User: How can a nanobody grip a helical surface where greasy and aromatic side chains lie among polar and charged ones? The target is a MalT-like TPR region domain-containing protein from Hungatella hathewayi.

Target: MSLSNRLIQQYQNSMTTNHSVFREVLKMTEECLTLAEHEFEKKGAVYMSLGNLYVTVEDWKKALEYFKLAKKQFTISNSRYLESAEMAIGIYENY

Starting nanobody: DVQLVESGGGLVQPGGSLRLSCAASESILGFLWEAWYRQGPGEQRELVAVIVPRRPPKYADSVKGRFTISRDNAKNMVYLLMSNLRPEDTAVYYCNRGAFIPWGQGTQVTVSS

Structure prediction before any mutation:
């Protein structure tokens, strides 16, 4: 999991200028979601990464949808990361 | 883990100015936002100012026209320039620079005659 998250961050950093890289990173991130299906906190973290990816391409509606999904997973798991999802929602709901 | 350190607070008279600084212990990869929050006594932490990628800054209505958020990428710094300060601006100010980064200690701003 820690290595997987670092790989996602590396791809997110490379995404700032290239849509074909965005699609590849998106596909990899969605595969991580399938692997995290039964672990609410991990699933929430993958949703946060998906939200971040859509912020990179200025798709605010999709980004917000994923941040809300992350909040749901973090609520279910009583995760210390719930506040991060709430902050993301509060920031991006006005775009 | 990235650690955030806020500085530049202090005691100032109404109408005064302060510049807050936010340093990070290392470069932040893939930032989602750079923001300032504040928390007054007995209050919840509230968003004051925020920068998101490729968009102009946004501000809480209570500080619009008086506060300016900015960033210096070369120094990895975020600033909050506060002008025309009022007693209701008294709070501990915190920066936040993306998901999963812990809150720093904050910096106290006190506006009093």
């Amino acid at each position: 999991m820690s290595l997987s998250n670092r790989l996602i961050q590396q791809y997110q950093n490379s995404m700032t200028t290239n849509h074909s890289v965005f699609r590849e990173v998106l596909k990899m991130t969605e595969e991580c979601l399938t692997l995290a299906e039964h672990e609410f906190e991990k699933k929430g973290a993958v949703y946060m990464s998906l939200g971040n990816l859509y912020v990179t391409v200025e798709d605010w509606k999709k980004a917000l949808e994923y941040f809300k999904l992350a909040k749901k997973q973090f609520t279910i798991s009583n995760s210390r990361y719930l506040e991060s999802a709430e902050m993301a929602i509060g920031i991006y709901e006005n775009y | 883990d990235v650690q955030l350190v806020e500085s530049g607070g202090g005691l100032v008279q109404p109408g005064g100015s302060l510049r807050l600084s936010c340093a990070a212990s290392e470069s932040i990869l893939g930032f989602l936002w750079e923001a300032w929050y504040r928390q007054g006594p007995g209050e919840q932490r509230e968003l004051v100012a925020v920068i998101v990628p490729r968009r102009p800054p946004k501000y809480a209505d209570s500080v619009k026209g008086r506060f300016t958020i900015s960033r210096d990428n070369a120094k990895n710094m975020v600033y909050l320039l506060m002008s025309n300060l009022r007693p209701e601006d008294t709070a501990v100010y915190y920066c936040n620079r993306g998901a999963f980064i812990p809150w720093g200690q904050g910096t106290q701003v006190t506006v009093s005659s």

Advisor: It has to cover the greasy patches while giving buried polar groups partners. The structures and binding effects here are all computed, not measured. Numbering is sequential along each chain, and mutations are always in the binder.

User: Take L to Q at position 29, R to M at 55 and K to D at 58. L29 grazes target N13, R55 lies against target W60 and Y95, and K58 touches target Y95 and hydrogen-bonds to the N94 backbone. Which way does predicted affinity shift?

Advisor: Sharply downward. No reliable pose emerges. Losing two long cationic side chains beside aromatic rings may hurt, but no mutation is isolated.

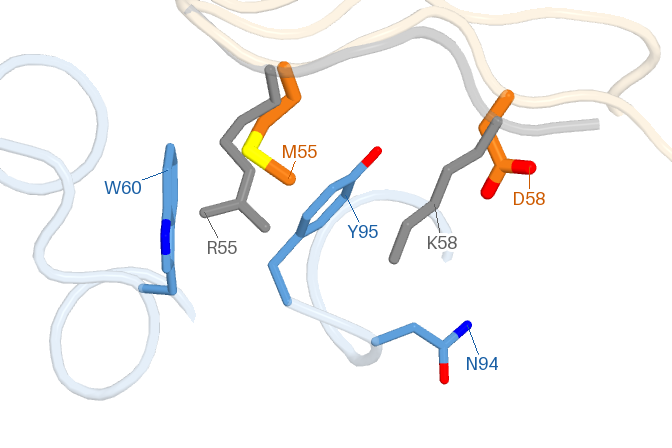
R to M at 55 and K to D at 58, old side chains gray and new orange, with target W60, N94 and Y95 in blue. Only one of the repeated predictions is pictured each time, with dashes for its possible hydrogen bonds; a bond that most other predictions lack is treated as absent in the text.

User: Back on the start, try L to Y at 29, R to S at 55 and F to W at 100. In CDR3, F100 nestles among target M48, F74, Y81 and S84. Is the modelled association less stable?

Advisor: Yes, less stable. The pose shifts: Y29 skims target I8, S55 loses target W60, and W100 loses target F74 and S84. Any of these might contribute.

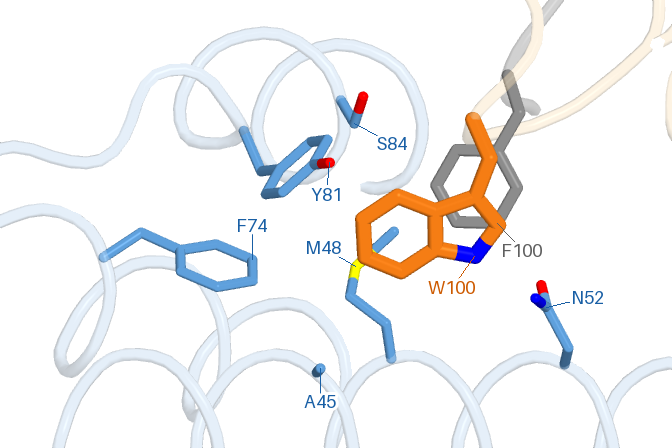
F to W at 100, with target M48, F74 and Y81.

User: G30 brushes target N13 and N52, while R54 bonds to the target's T56 backbone and pairs with its E58. Briefly: G to A at 30, R to K at 54, and predicted binding?

Advisor: Essentially no effect, so the start stays. In a shifted pose, A30 meets target Q12 and M15. K54 keeps the hydrogen bond without the salt bridge, suggesting that bridge is dispensable here.

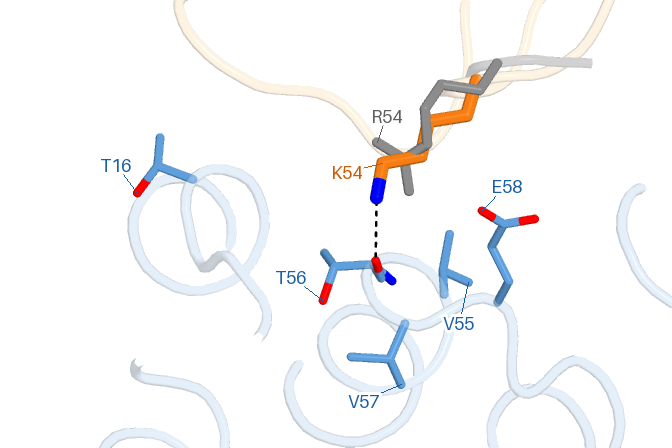
R to K at 54, with target T56 and E58.

User: Assess whether R to E at 54, that same CDR2 contact, damages predicted binding.

Advisor: It does, severely, leaving no dependable pose. Unlike lysine, glutamate cannot donate the hydrogen bond, and it probably repels target E58.

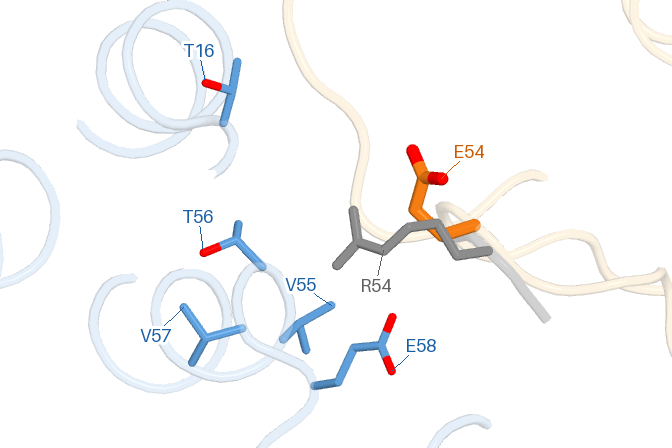
R to E at 54, with target T56 and E58.

User: Does F to W at 100 alone, in its pocket by target F74, lose or gain predicted affinity?

Advisor: It loses affinity. W100 touches target I8, A45, M48 and Y81 but gives up F74 and S84. The larger ring seems to fit this pocket less well.

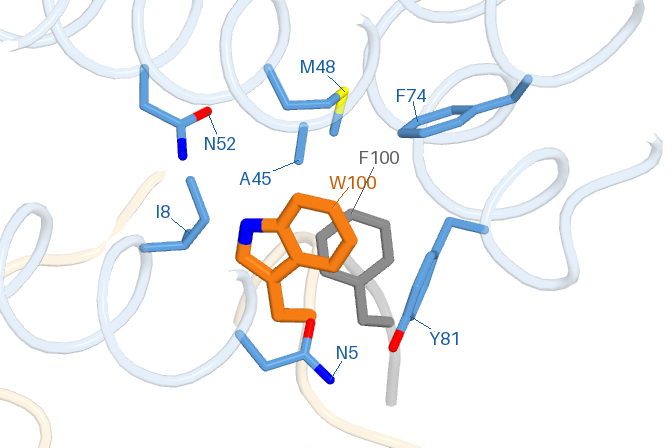
F to W at 100, with target I8, A45, M48 and Y81.

User: Say we engineer V to I at 50, which touches target I91, and F to H at 100. Predicted gain, loss or no real change?

Advisor: A large loss, with no trustworthy pose. Polar histidine may suit the greasy pocket poorly, or isoleucine may crowd its neighbors.

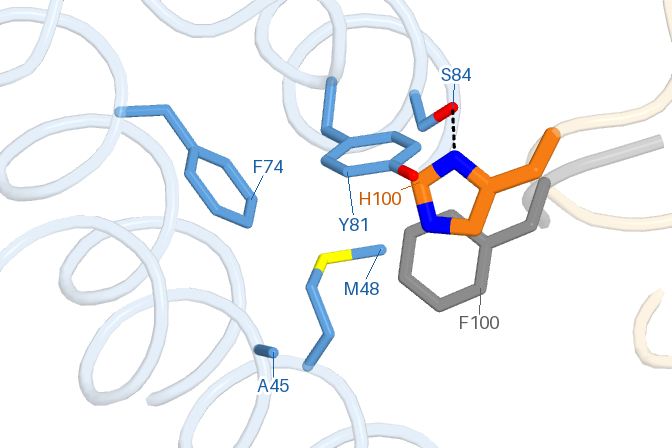
F to H at 100, with target M48, F74 and Y81.

User: In CDR1, L32 touches target N52 and hydrogen-bonds through its backbone to target Y92. Predict the direction of affinity for L to Y at 32.

Advisor: Upward; affinity likely rises, and this becomes the running best. Y32 keeps both contacts and reaches target M48 and F67, so its ring plausibly covers more hydrophobic surface.

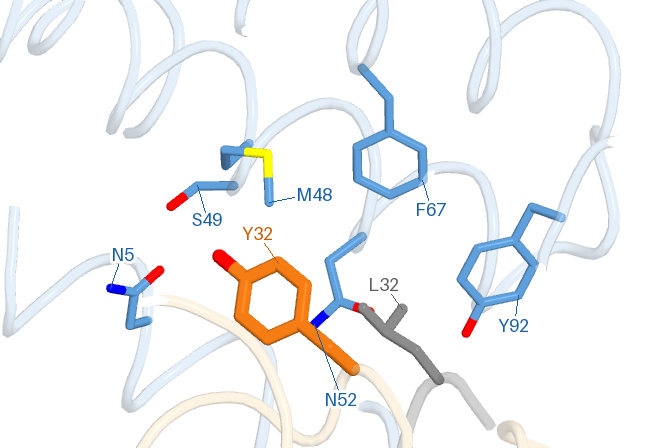
L to Y at 32, with target M48, N52, F67 and Y92.

User: G30 now skims target N5, Q9, Q12 and N52. Does G to N at 30 destabilize the modelled complex?

Advisor: No, stability is about the same, and G30 stays. N30 also makes only glancing contacts, apparently adding little.

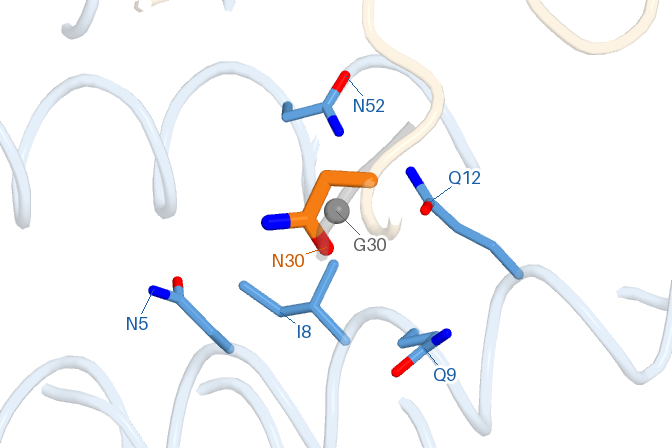
G to N at 30, with target N5, I8, Q9 and Q12.

User: Next come G to A at 30, Y to I at 32 and R to S at 55. G30 and Y32 sit as described; R55 now also pairs with target E58. Briefly, the predicted effect on binding?

Advisor: They impair it. A30 meets target Q12, but I32 loses target M48 and F67, while S55 drops the salt bridge and scarcely reaches target W60 and Y95. Those losses probably outweigh the gain.

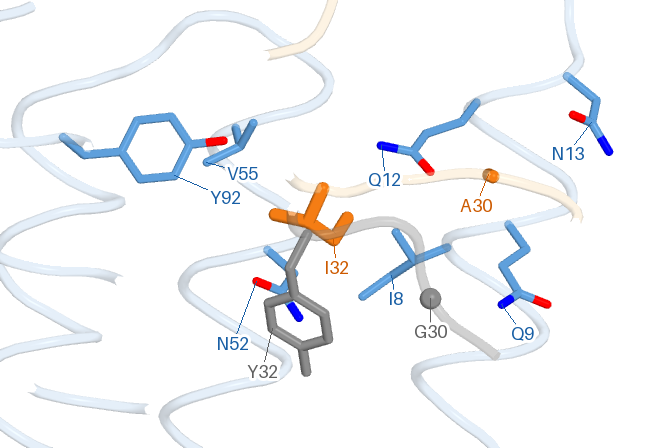
Y to I at 32 and G to A at 30, with target Q12, N52 and Y92.

User: W33 rests against target M87, A88 and I91. Assess whether W to F at 33, with Y to I at 32, damages predicted binding.

Advisor: It does; binding suffers. I32 loses target M48, F33 loses target A88, and binder F100 loses its bond to target S84. Shrinking both neighbors may loosen the fit.

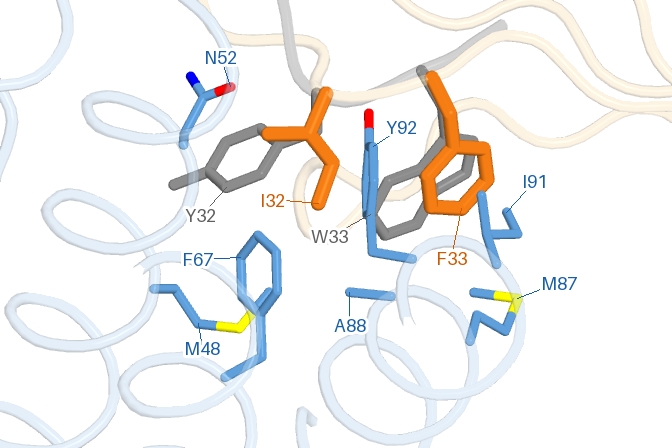
Y to I at 32 and W to F at 33, with target M48, M87, A88 and I91.

User: I101 has no persistent target contact. Does I to P at 101 lose or gain predicted affinity?

Advisor: It loses affinity. P101 makes no steady contact either, yet binder F100 loses its bond to target S84 and binder Y32 leaves target F67. Proline may reshape CDR3.

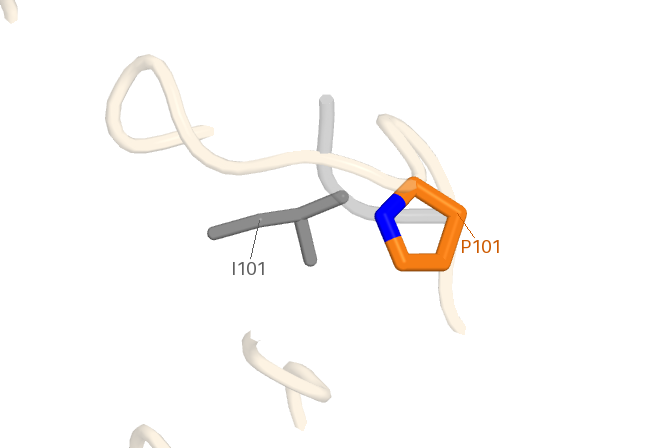
I to P at 101, with no target residue close enough to draw.

User: Say we combine W to F at 33, beside target M87, with A to G at 99, which grazes target M48 and S84. What is predicted for binding?

Advisor: A gain, and a new running best. F33 touches target A88, I91 and Y92, G99 bonds through its backbone to target S84, and binder I101 reaches target R80. Glycine may let the loop settle closer, though neither mutation is isolated.

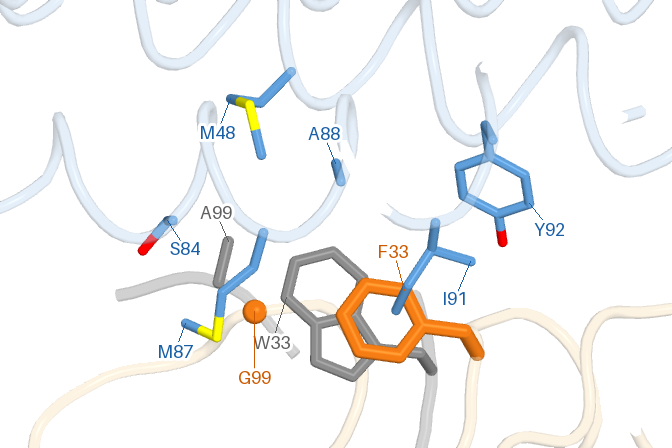
W to F at 33 and A to G at 99, with target S84, A88, I91 and Y92.

User: Now L29 lacks steady contacts, Y32 touches target N52, and I101 touches target R80 and Y81. Predict affinity for L to E at 29, Y to I at 32 and I to P at 101.

Advisor: It likely drops steeply. E29 bonds to target Q9, I32 adds target F67, and P101 keeps both partners. Binder F31 loses target N52 and T56, but the contacts hardly explain so large a fall.

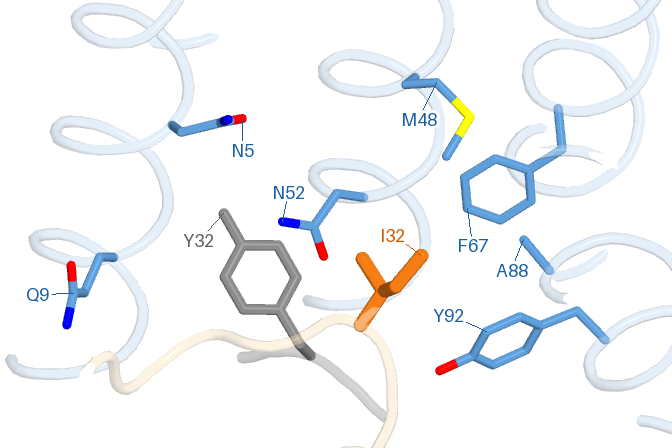
Y to I at 32, with target N52, F67 and Y92.

User: Take L to E at 29, G to N at 98 and F to Y at 100. None of these residues holds a steady target contact in the running best. Is the modelled association less stable?

Advisor: No, it becomes more stable, and all three carry forward. E29 forms a salt bridge with target R6, N98 has no steady partner, and Y100 brushes target N5 and M87. The charge pair may help, but E29 also appeared in the previous variant, so context evidently matters.

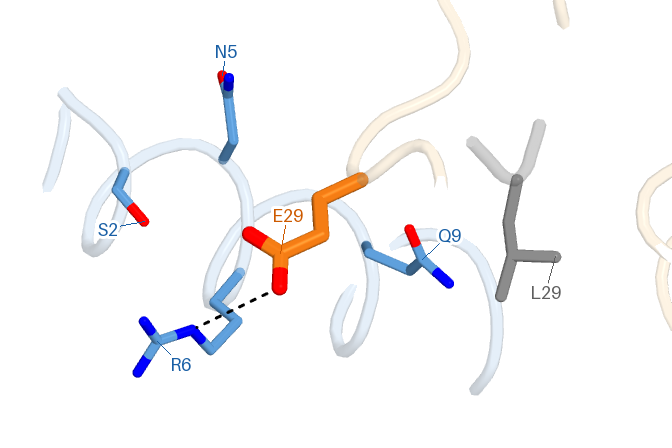
L to E at 29, the old binder laid onto the new pose, with target N5, R6 and Q9.

User: Briefly: I to P at 101, now lying against target R80 and Y81, and predicted binding?

Advisor: No real effect, so I101 stays. P101 keeps only target Y81, while binder F33 gains target M87. Proline's cost seems to depend on the surrounding loop.

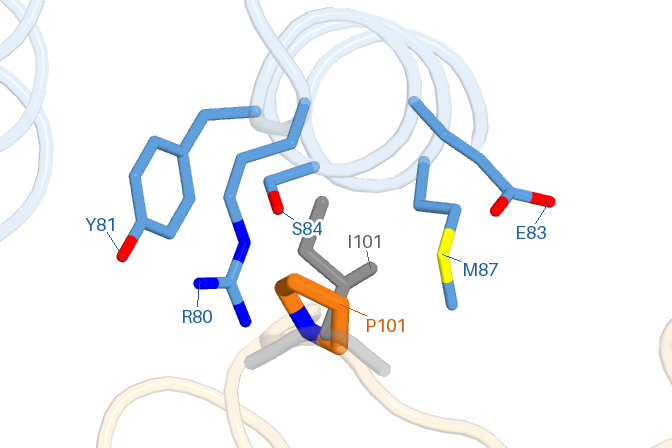
I to P at 101, with target R80 and Y81.

User: Y32 now bonds to target N5 and Y92 and touches target I8, N52 and T56. Assess whether Y to I at 32, with I to P at 101, damages predicted binding.

Advisor: It doesn't; binding holds steady, and the running best stands. I32 keeps target N52 and Y92 and picks up F67, while P101 retains target R80 and Y81. New contacts from binder F31 and F33 may offset the missing ring.

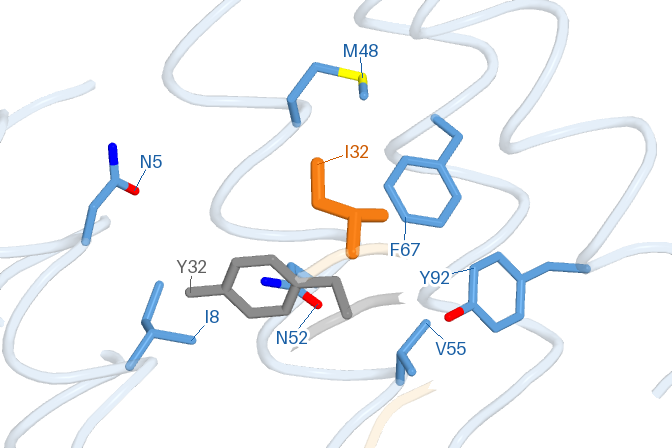
Y to I at 32, with target N5, N52, F67 and Y92.

User: F31 bonds through its backbone to target Q12, and R55 still engages target E58, W60 and Y95. Do F to Y at 31 and R to I at 55 lose or gain predicted affinity?

Advisor: They lose affinity. Y31 adds target V55 and T56, and I55 keeps both aromatic partners. However, the salt bridges to target E58 and R6 vanish, which may account for it.

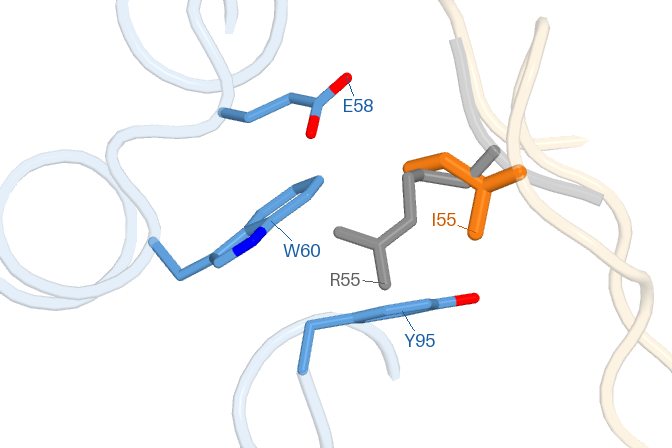
R to I at 55, with target E58, W60 and Y95.

User: Say we engineer G to N at 30, whose backbone now bonds to target Q9. Predicted gain, loss or no real change?

Advisor: No real change, so G30 stays. N30 leans on target Q9, and binder E29 trades its bridge with target R6 for a hydrogen bond to Q9, apparently an even exchange.

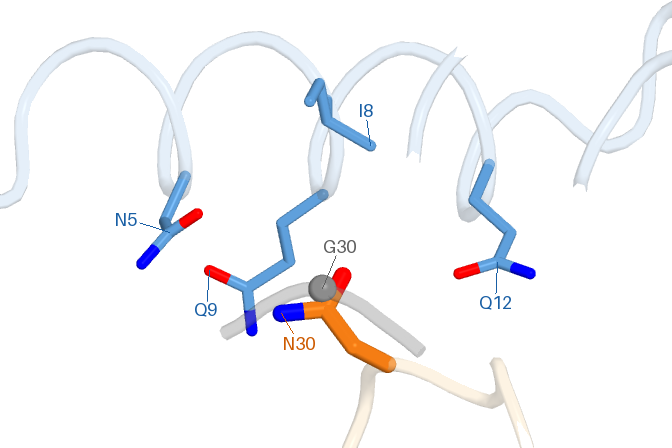
G to N at 30, with target Q9.

User: Predict how G to L at 99, whose backbone bonds to target S84, shifts affinity.

Advisor: Sharply downward. L99 keeps that bond and adds target F67, M87 and A88, but binder E29, Y32 and F33 lose target R6, T56 and Y92, respectively. Its bulk probably displaces CDR1.

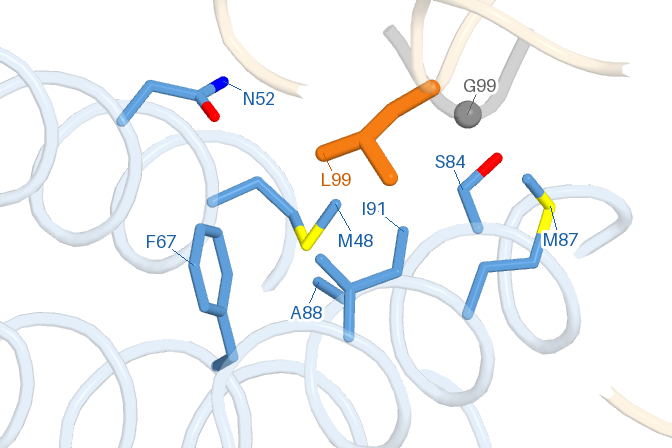
G to L at 99, with target F67, S84, M87 and A88.

User: Which design is best overall, and what does this target want?

Advisor: The variant carrying E29, Y32, F33, N98, G99 and Y100, predicted to bind far better than the start.

Final sequence: DVQLVESGGGLVQPGGSLRLSCAASESIEGFYFEAWYRQGPGEQRELVAVIVPRRPPKYADSVKGRFTISRDNAKNMVYLLMSNLRPEDTAVYYCNRNGYIPWGQGTQVTVSS

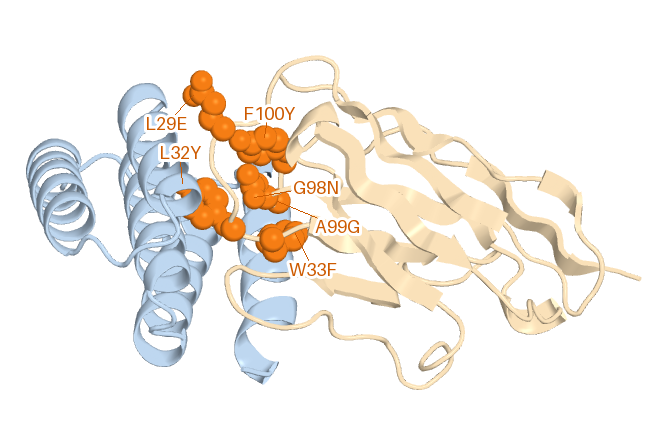
The final complex, target pale blue and binder pale orange, with side chains that differ from the start as orange spheres.

The predictions favor aromatics at binder positions 32 and 33, against target N52, I91 and Y92, although isoleucine at 32 is tolerated in one setting. In CDR2, they favor a positive hydrogen-bond donor at 54 near target T56 and E58, with R55 and K58 kept beside target Y95. Glycine suits 99, next to target S84. Glutamate at 29 can pair with target R6, though its own contribution is uncertain. Unmutated throughout, binder V52 and W103 cover target Y95 and M87, respectively.

They disfavor an acid at 54, bulk at 99, and tryptophan at 100 while that residue occupies the pocket by target F74. Every variant replacing R55 also fares worse, though always alongside other mutations.